# Nanobody substitutions against a DjlA N-terminal domain-containing protein

The target is a co-chaperone DjlA N-terminal domain-containing protein from Gammaproteobacteria.

Target sequence: MKTETLDVIVKIAACVCGKDGIISQMEEESIYNTITSKSSNYTLEFFNKAIDDFFDENLQLEDYLEKVKILGIHEFVIYLCEVSASADGLDIKENIALNKVKLILGDKL

Starting nanobody, numbered sequentially along the chain: QVQLVESGGALVQPGGSLRLSCAASGFTVSSYRPRWYRQAPGKEREWVAGMSGFTPFGSYEDSVKGRFTISRDDARNTVYLQMNSLKPEDTAVYYCNVINGGNYWGQGTQVTVSS

Computed backbone of the complex, before any changes:
């Protein structure tokens, strides 16, 4: 998977975990570990840059989802969001964001 | 009152070193992601370095890799930028920033690299 695509997937997970709030250390680490287990070429340097860009870009979850909507990676994106948001307990805002990811990317094509 | 205060900017010869400090008050820096930006005359502000929330390792813009090191001292509530092998191209106002739960900026400190 291209580094550019992995960067967007990281930002989607960051949106879900930190929707209008804080990404906890446990959530951030869970995103990193899950991404690198799928793609061993994705470095900590790429990950840190993607997270910093996420904060600087200040885009909405929907904006990132549109970038991957036509790619055949929906199951992995949903899995990553579920695992990372659950890393320190899923709250109601994270659950709402997770449901939006499922709706937009959806198994219902 | 929430505040970031930078210090350590100076005039230095090419090849020299400087250490910038960024002291935080009114909040705990360990809860945030510390970053350094710079703005050269006539240019847009650019990201220089940042730290993740779960490792002590920094990430760097390509032109400063191997020369600059970001760090933090949570006990002193302070963020640092060690700058080595300085070049005239590093001349800029350097800004400390923290993000993740808030977005706070320092006032900037001038670094000038000139013979």
């Amino acid at each position: 998977m291209k580094t550019e695509t992995l960067d967007v997937i990281v930002k989607i997970a960051a949106c879900v975990c930190g929707k209008d709030g804080i990404i906890s250390q446990m959530e951030e680490e869970s995103i990193y570990n899950t991404i690198t287990s799928k793609s061993s070429n994705y470095t900590l340097e790429f990950f840190n840059k993607a997270i910093d860009d996420f904060f600087d870009e200040n885009l909405q979850l929907e904006d990132y989802l549109e970038k991957v909507k036509i790619l055949g990676i929906h199951e992995f994106v949903i899995y990553l969001c579920e695992v990372s948001a659950s890393a320190d307990g899923l709250d109601i805002k994270e659950n709402i964001a997770l449901n939006k990811v499922k709706l937009i990317l959806g198994d219902k094509l | 009152q929430v505040q970031l205060v930078e210090s350590g900017g100076a005039l230095v010869q090419p090849g020299g070193s400087l250490r910038l400090s960024c002291a935080a008050s009114g909040f705990t820096v360990s809860s945030y992601r510390p970053r350094w930006y710079r703005q050269a005359p006539g240019k847009e502000r650019e990201w220089v370095a940042g730290m993740s929330g779960f490792t002590p390792f920094g990430s760097y813009e390509d032109s400063v890799k191997g020369r600059f090191t970001i760090s933090r001292d949570d006990a002193r509530n302070t963020v640092y930028l060690q700058m080595n092998s300085l070049k005239p191209e590093d001349t800029a106002v350097y800004y400390c920033n923290v993000i993740n739960g808030g977005n706070y900026w320092g006032q900037g400190t001038q670094v000038t690299v000139s013979s």

All structures and effects on binding described here come from computation, not from experiment.

## Candidate 1

Changing the binder's arginine 35 to tyrosine is predicted to be strongly deleterious. In the starting design, which serves as the template, this CDR1 arginine forms a salt bridge with target Asp56, lies against target Asp52 and hydrogen-bonds to its backbone. The candidate yields no reliable bound structure, probably because a neutral, rigid ring cannot replace a flexible cation beside these carboxylates.

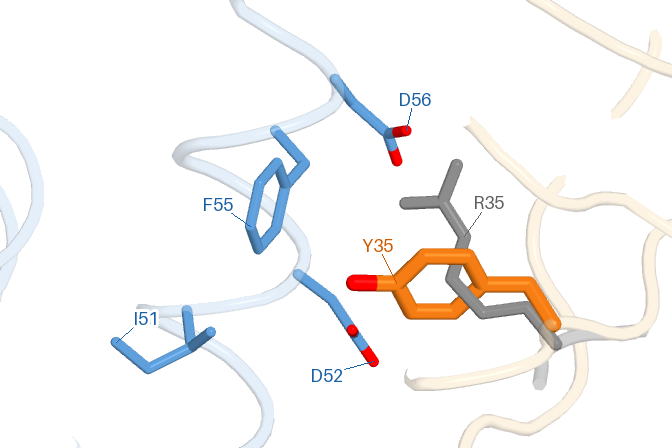
Arginine 35 (old side chain, gray) to tyrosine (new, orange), laid onto the template's pose near target Asp52, Phe55 and Asp56 (blue). Only one of the repeated predictions is pictured each time, with dashes for its possible hydrogen bonds; the text counts only contacts that most of the models share.

## Candidate 2

With serine 52 to threonine, serine 59 to glutamate and isoleucine 99 to leucine, the modelled interface deteriorates sharply. In the template's CDR2, Ser52 only grazes target Glu28 and Asn48, while Ser59 rests against target Glu45 and hydrogen-bonds to Asn48. Ile99, in CDR3, contacts target Phe55. The candidate cannot be placed with confidence. Repulsion between the new glutamate and Glu45 is plausible, but any of the substitutions could be responsible.

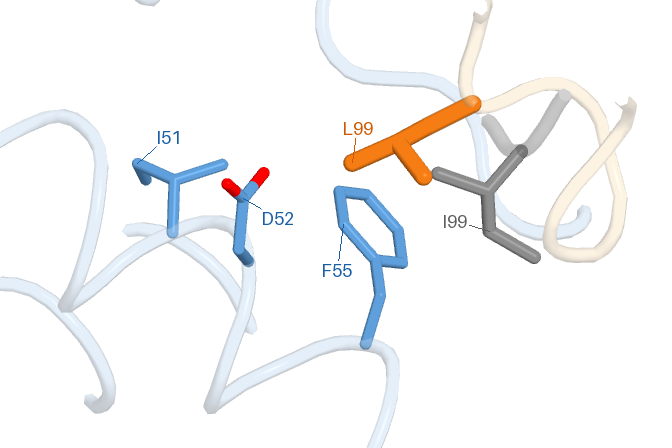
Isoleucine 99 to leucine, with target Ile51, Asp52 and Phe55.

## Candidate 3

Valine 29 to isoleucine is predicted to be beneficial. Neither side chain at this CDR1 position touches the target consistently, and binder Asn100 loses its contact with target Phe55, so the contacts do not explain the gain. The extra methylene group may help support the loop from within. This candidate becomes the template.

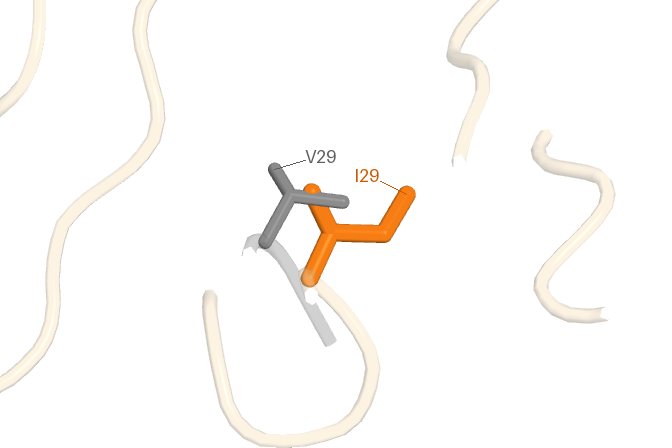
Valine 29 to isoleucine, with no target residue close enough to draw.

## Candidate 4

Predicted binding is stronger after glycine 53 to leucine. The template's CDR2 glycine offers only a backbone hydrogen bond to target Gln25. Leucine lies against the helical target residues Gln25 and Glu28, and its backbone bonds to Glu28 instead. Even polar side chains have methylene groups that a leucine can cover, and this added burial seems to outweigh the loss of a backbone hydrogen bond from binder Ser30 to Gln25. Leu53 joins the template.

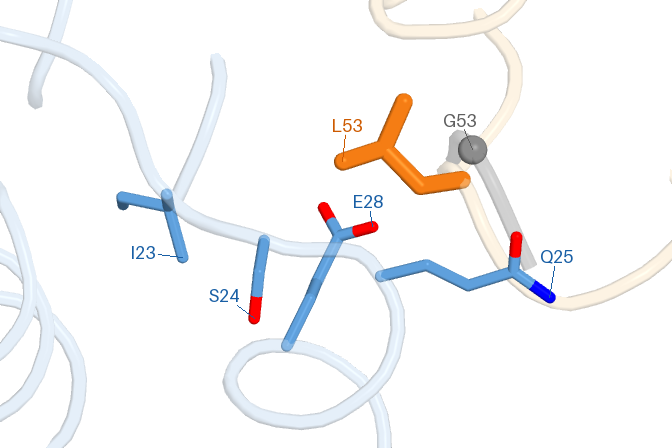
Glycine 53 to leucine, with target Ile23, Ser24, Gln25 and Glu28.

## Candidate 5

Arginine 35 to lysine, serine 52 to histidine and isoleucine 99 to tryptophan together make predicted binding much weaker. No dependable complex emerges. The template's Arg35 now pairs with both target Asp52 and Asp56; lysine keeps the charge but lacks the broad guanidinium group suited to spanning them. The new rings might also crowd target Asn48 and Phe55, and these effects cannot be separated.

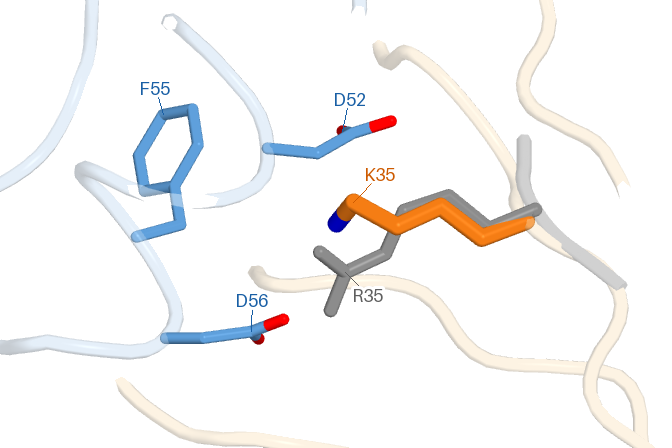
Arginine 35 to lysine, laid onto the template's pose beside target Asp52, Phe55 and Asp56.

## Candidate 6

Serine 52 to arginine, made alone, is predicted to be highly deleterious. The serine sits at the margin of target Glu28 and Asn48, and with arginine the binding arrangement becomes uncertain. A nearby glutamate evidently does not guarantee a useful salt bridge. The site may be too enclosed for a long, charged side chain, particularly as binder Arg33 already pairs with Glu28 in the starting design.

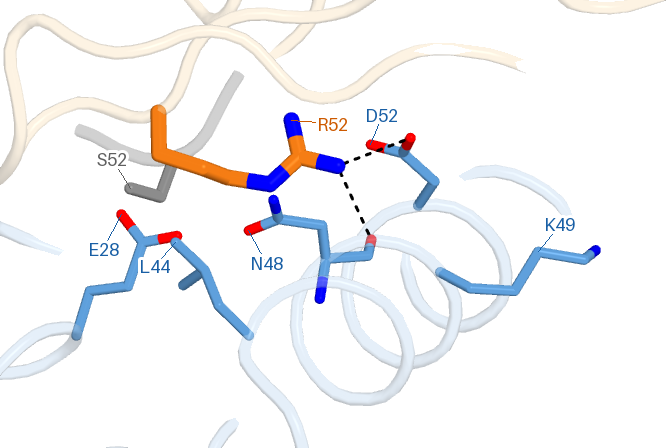
Serine 52 to arginine, with target Glu28, Leu44, Asn48, Lys49 and Asp52.

## Candidate 7

The modelled interface deteriorates greatly with asparagine 100 to tyrosine. This CDR3 asparagine meets a target loop, resting on Ile22 and hydrogen-bonding to the backbone of Ile23. The tyrosine candidate has no trustworthy pose. A short amide can bond to a backbone at close range, whereas tyrosine holds its hydroxyl much farther out and probably cannot fit the same space.

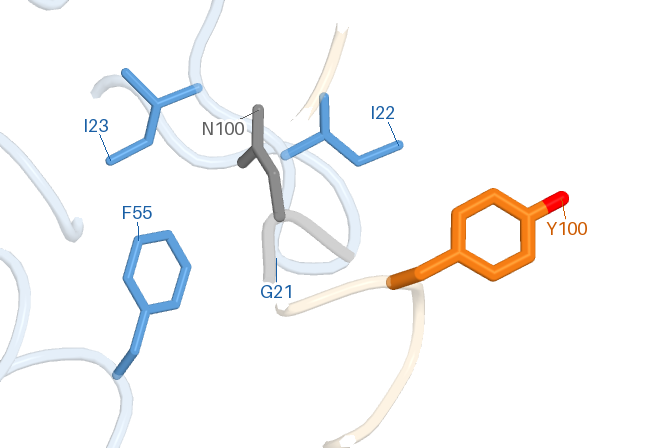
Asparagine 100 to tyrosine, laid onto the template's pose near target Gly21, Ile22, Ile23 and Phe55.

## Candidate 8

Three CDR2 substitutions, serine 52 to tyrosine, leucine 53 to proline and phenylalanine 57 to leucine, leave predicted binding far weaker. Ser52 has little contact to lose, and Phe57 merely brushes target Leu44 and Asn48. Leu53, however, engages target Glu28 through both side chain and backbone. Proline lacks an amide hydrogen and restricts loop shape, making it a reasonable suspect, but the candidate's unresolved pose leaves the cause open.

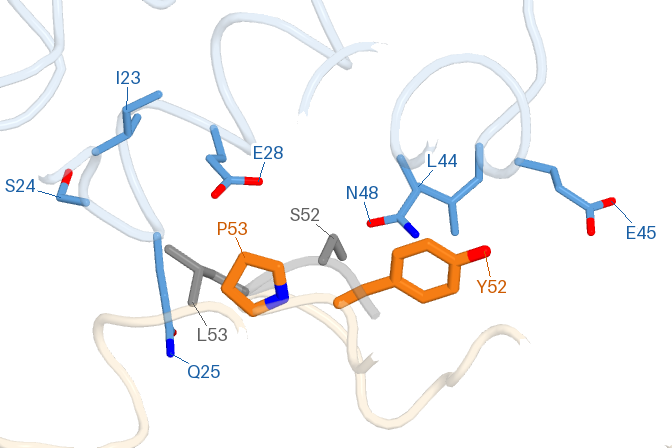
Leucine 53 to proline and serine 52 to tyrosine, with target residues including Gln25, Glu28, Leu44 and Asn48.

## Candidate 9

Glycine 101 to leucine is predicted to be markedly deleterious. The CDR3 glycine makes a main-chain hydrogen bond with the backbone of target Gly21, while leucine makes no lasting contact.

Other contacts shift too. Binder Tyr32 reaches target Ile22, and binder Arg33 gains contacts with target Glu28 and Asn48 but leaves Phe55. Binder Arg35 loses its salt bridge to target Asp52, and binder Tyr60 its backbone bond to target Glu45. Glycine probably permits a close approach between the loops that a bulky side chain prevents.

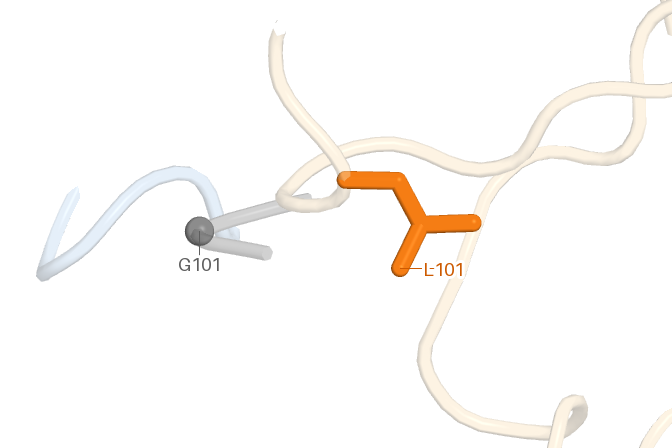
Glycine 101 to leucine, with the old binder laid onto the new pose and no target residue close enough to draw.

## Candidate 10

When serine 52 to leucine is combined with isoleucine 99 to valine and glycine 102 to glutamate, the modelled interface improves. Where serine hardly reached the target, Leu52 nestles among target Glu28, Phe47, Asn48 and Ile51. Val99 keeps the contact with target Phe55, and position 102 in CDR3 remains free of persistent contacts.

Binder Arg33 gives up its interactions with target Asn48, Ile51 and Asp52 and bonds to the backbone of Ile23. Binder Trp47 settles against target Asp52, and binder Phe54 gains a backbone hydrogen bond to target Glu28. Filling a partly hydrophobic recess with leucine is the likeliest explanation, and would fit the result with arginine there, but Leu52 is not tested alone. All three substitutions enter the template.

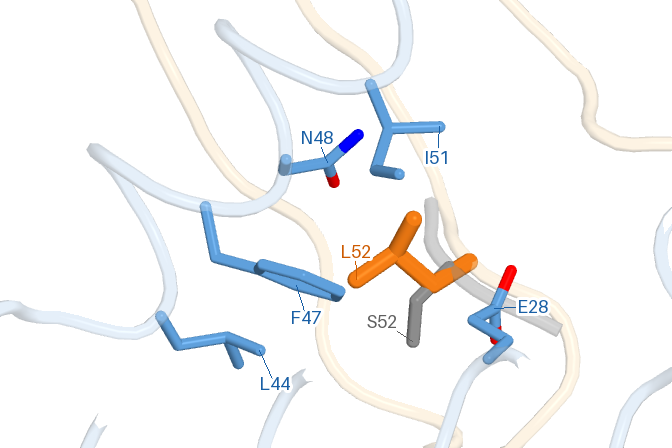
Serine 52 to leucine, with target Glu28, Leu44, Phe47, Asn48 and Ile51.

## Candidate 11

Predicted binding is much weaker with arginine 35 to histidine. The template's salt bridges to target Asp52 and Asp56 give way to an ill-defined complex. Histidine is shorter and mostly uncharged at neutral pH, so, as with tyrosine, the likely problem is a lack of reach and charge suited to both aspartates.

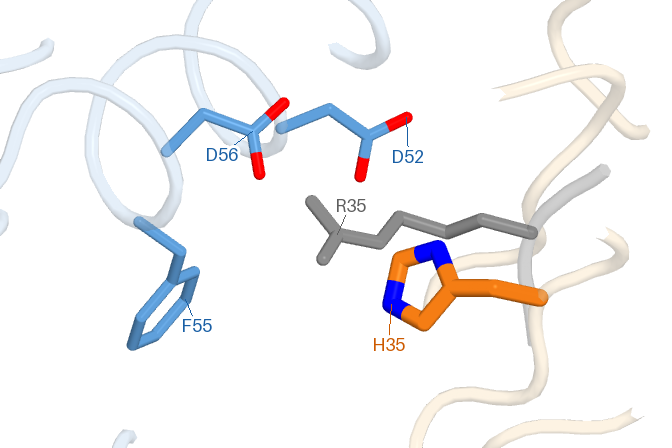
Arginine 35 to histidine, with target Asp52, Phe55 and Asp56.

## Candidate 12

Serine 31 to asparagine is predicted to be neutral. This CDR1 position has no regular contact with the target before or after, so exchanging one small polar side chain for another presumably matters little. The template keeps serine.

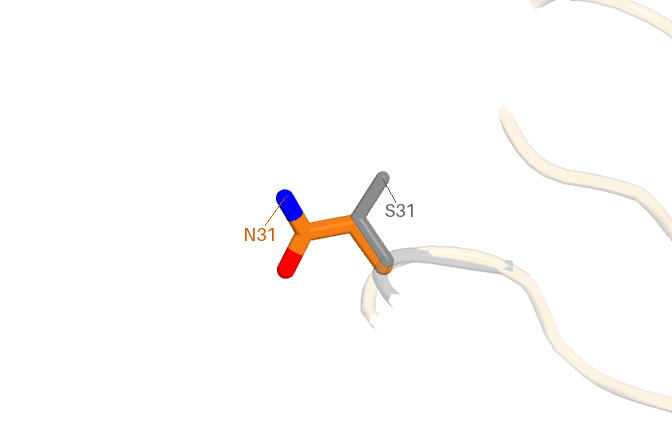
Serine 31 to asparagine, with no target residue near enough to show.

## Candidate 13

Returning valine 99 to isoleucine leaves the modelled interface essentially unchanged. Both β-branched side chains contact target Phe55, and the additional carbon appears to add little. This suggests that the gain in candidate 10 comes from Leu52, Glu102 or both. Val99 stays.

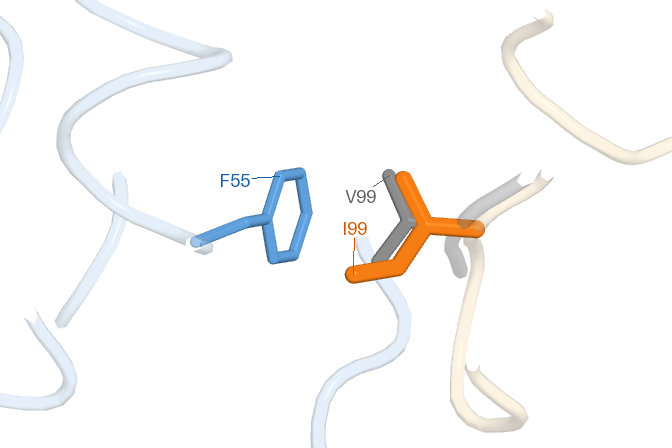
Valine 99 to isoleucine, with target Phe55.

## Candidate 14

Arginine 35 to glycine, threonine 55 to phenylalanine and serine 59 to isoleucine are predicted to be severely deleterious in combination. No credible pose is found. Glycine removes the side chain that pairs with target Asp52 and Asp56. In CDR2, phenylalanine puts a large ring where threonine meets target Leu44, and isoleucine lacks the hydroxyl that bonds to target Asn48. Losing Arg35 could be enough, so little can be concluded about the other two.

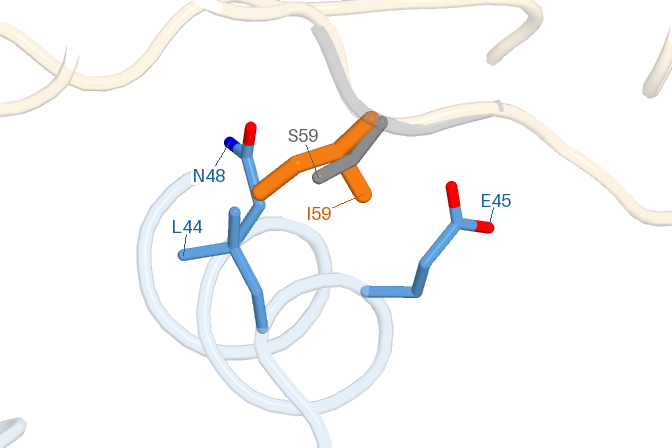
Serine 59 to isoleucine, laid onto the template's pose near target Leu44, Glu45 and Asn48.

## Candidate 15

With arginine 33 to aspartate, leucine 53 to methionine and serine 59 to phenylalanine, the modelled interface deteriorates drastically. The template's Arg33, in CDR1, forms a salt bridge with target Glu28, bonds to the Ile23 backbone and lies against Phe55. Aspartate would put a negative charge near that glutamate. Methionine changes the shape covering target Gln25 and Glu28, and phenylalanine sacrifices serine's hydrogen bond to target Asn48. The candidate's placement is unreliable, and no single substitution can be blamed.

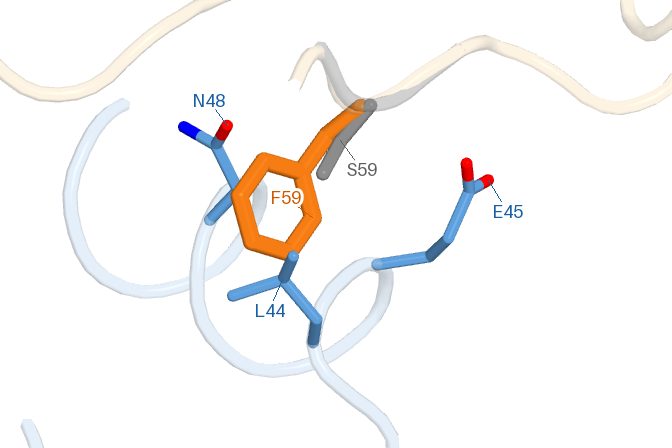
Serine 59 to phenylalanine, laid onto the template's pose beside target Leu44, Glu45 and Asn48.

## Candidate 16

Changing leucine 53 back to glycine makes predicted binding far weaker. Glycine forms backbone hydrogen bonds with target Gln25 and Glu28 but has no side chain to cover them. Binder Gly50 gains a backbone bond to target Asn48, and binder Leu52 reaches target Leu44. Meanwhile, binder Trp47 loses its close fit against target Asp52, Phe54 its contact with target Leu44, and Tyr60 its backbone bond to target Glu45. Together with candidate 4, this suggests that leucine both buries surface and helps position CDR2.

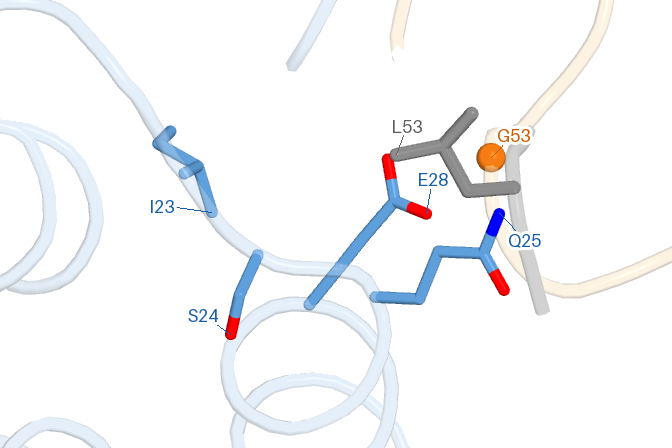
Leucine 53 to glycine, with target Ile23, Ser24, Gln25 and Glu28.

## The final design and what the target favors

The best design is candidate 10, which differs from the start at Ile29, Leu52, Leu53, Val99 and Glu102. Its interface is modelled with confidence, and its predicted binding is much stronger than that of the starting nanobody.

Final sequence: QVQLVESGGALVQPGGSLRLSCAASGFTISSYRPRWYRQAPGKEREWVAGMLLFTPFGSYEDSVKGRFTISRDDARNTVYLQMNSLKPEDTAVYYCNVVNGENYWGQGTQVTVSS

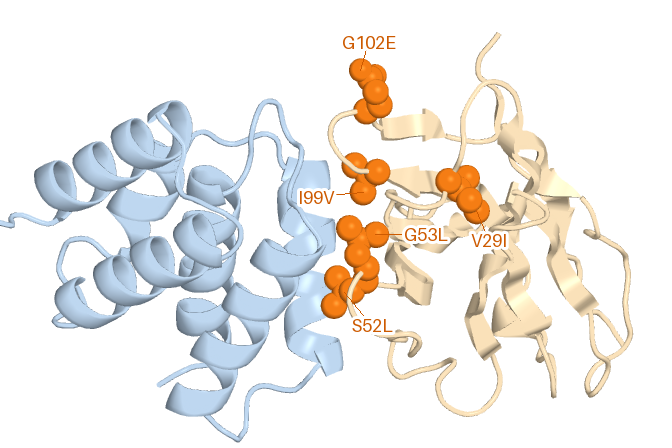
The final complex, with the target pale blue, the binder pale orange and the side chains that differ from the start as orange spheres.

The predictions favor arginines facing the target's acidic residues: binder Arg35 at Asp52 and Asp56, and, on less direct evidence, Arg33 at Glu28. The binder's framework adds contacts that no candidate tests, with Tyr37 bonding to target Asp56, Trp47 to Asp52, and Tyr60 and Lys65 to Glu45.

In CDR2, they favor hydrophobic side chains against the target's helices. Leu53 has the clearest support, Leu52 fills the recess by target Phe47 and Ile51, and the unaltered Phe54 spreads across target Gln25, Glu28, Glu29, Tyr32, Leu44 and Phe47. Thr55 and Ser59 supply small side chains beside target Leu44 and Asn48, though they are only ever replaced in combinations. In CDR3, valine or isoleucine at 99 suits target Phe55, while compact Asn100 and Gly101 bond to the backbone of the target loop. Away from the interface, the predictions also favor isoleucine at 29.

The changes to avoid, by these predictions, are replacing Arg35, placing arginine at 52, removing the side chain at 53 and adding bulk at 100 or 101.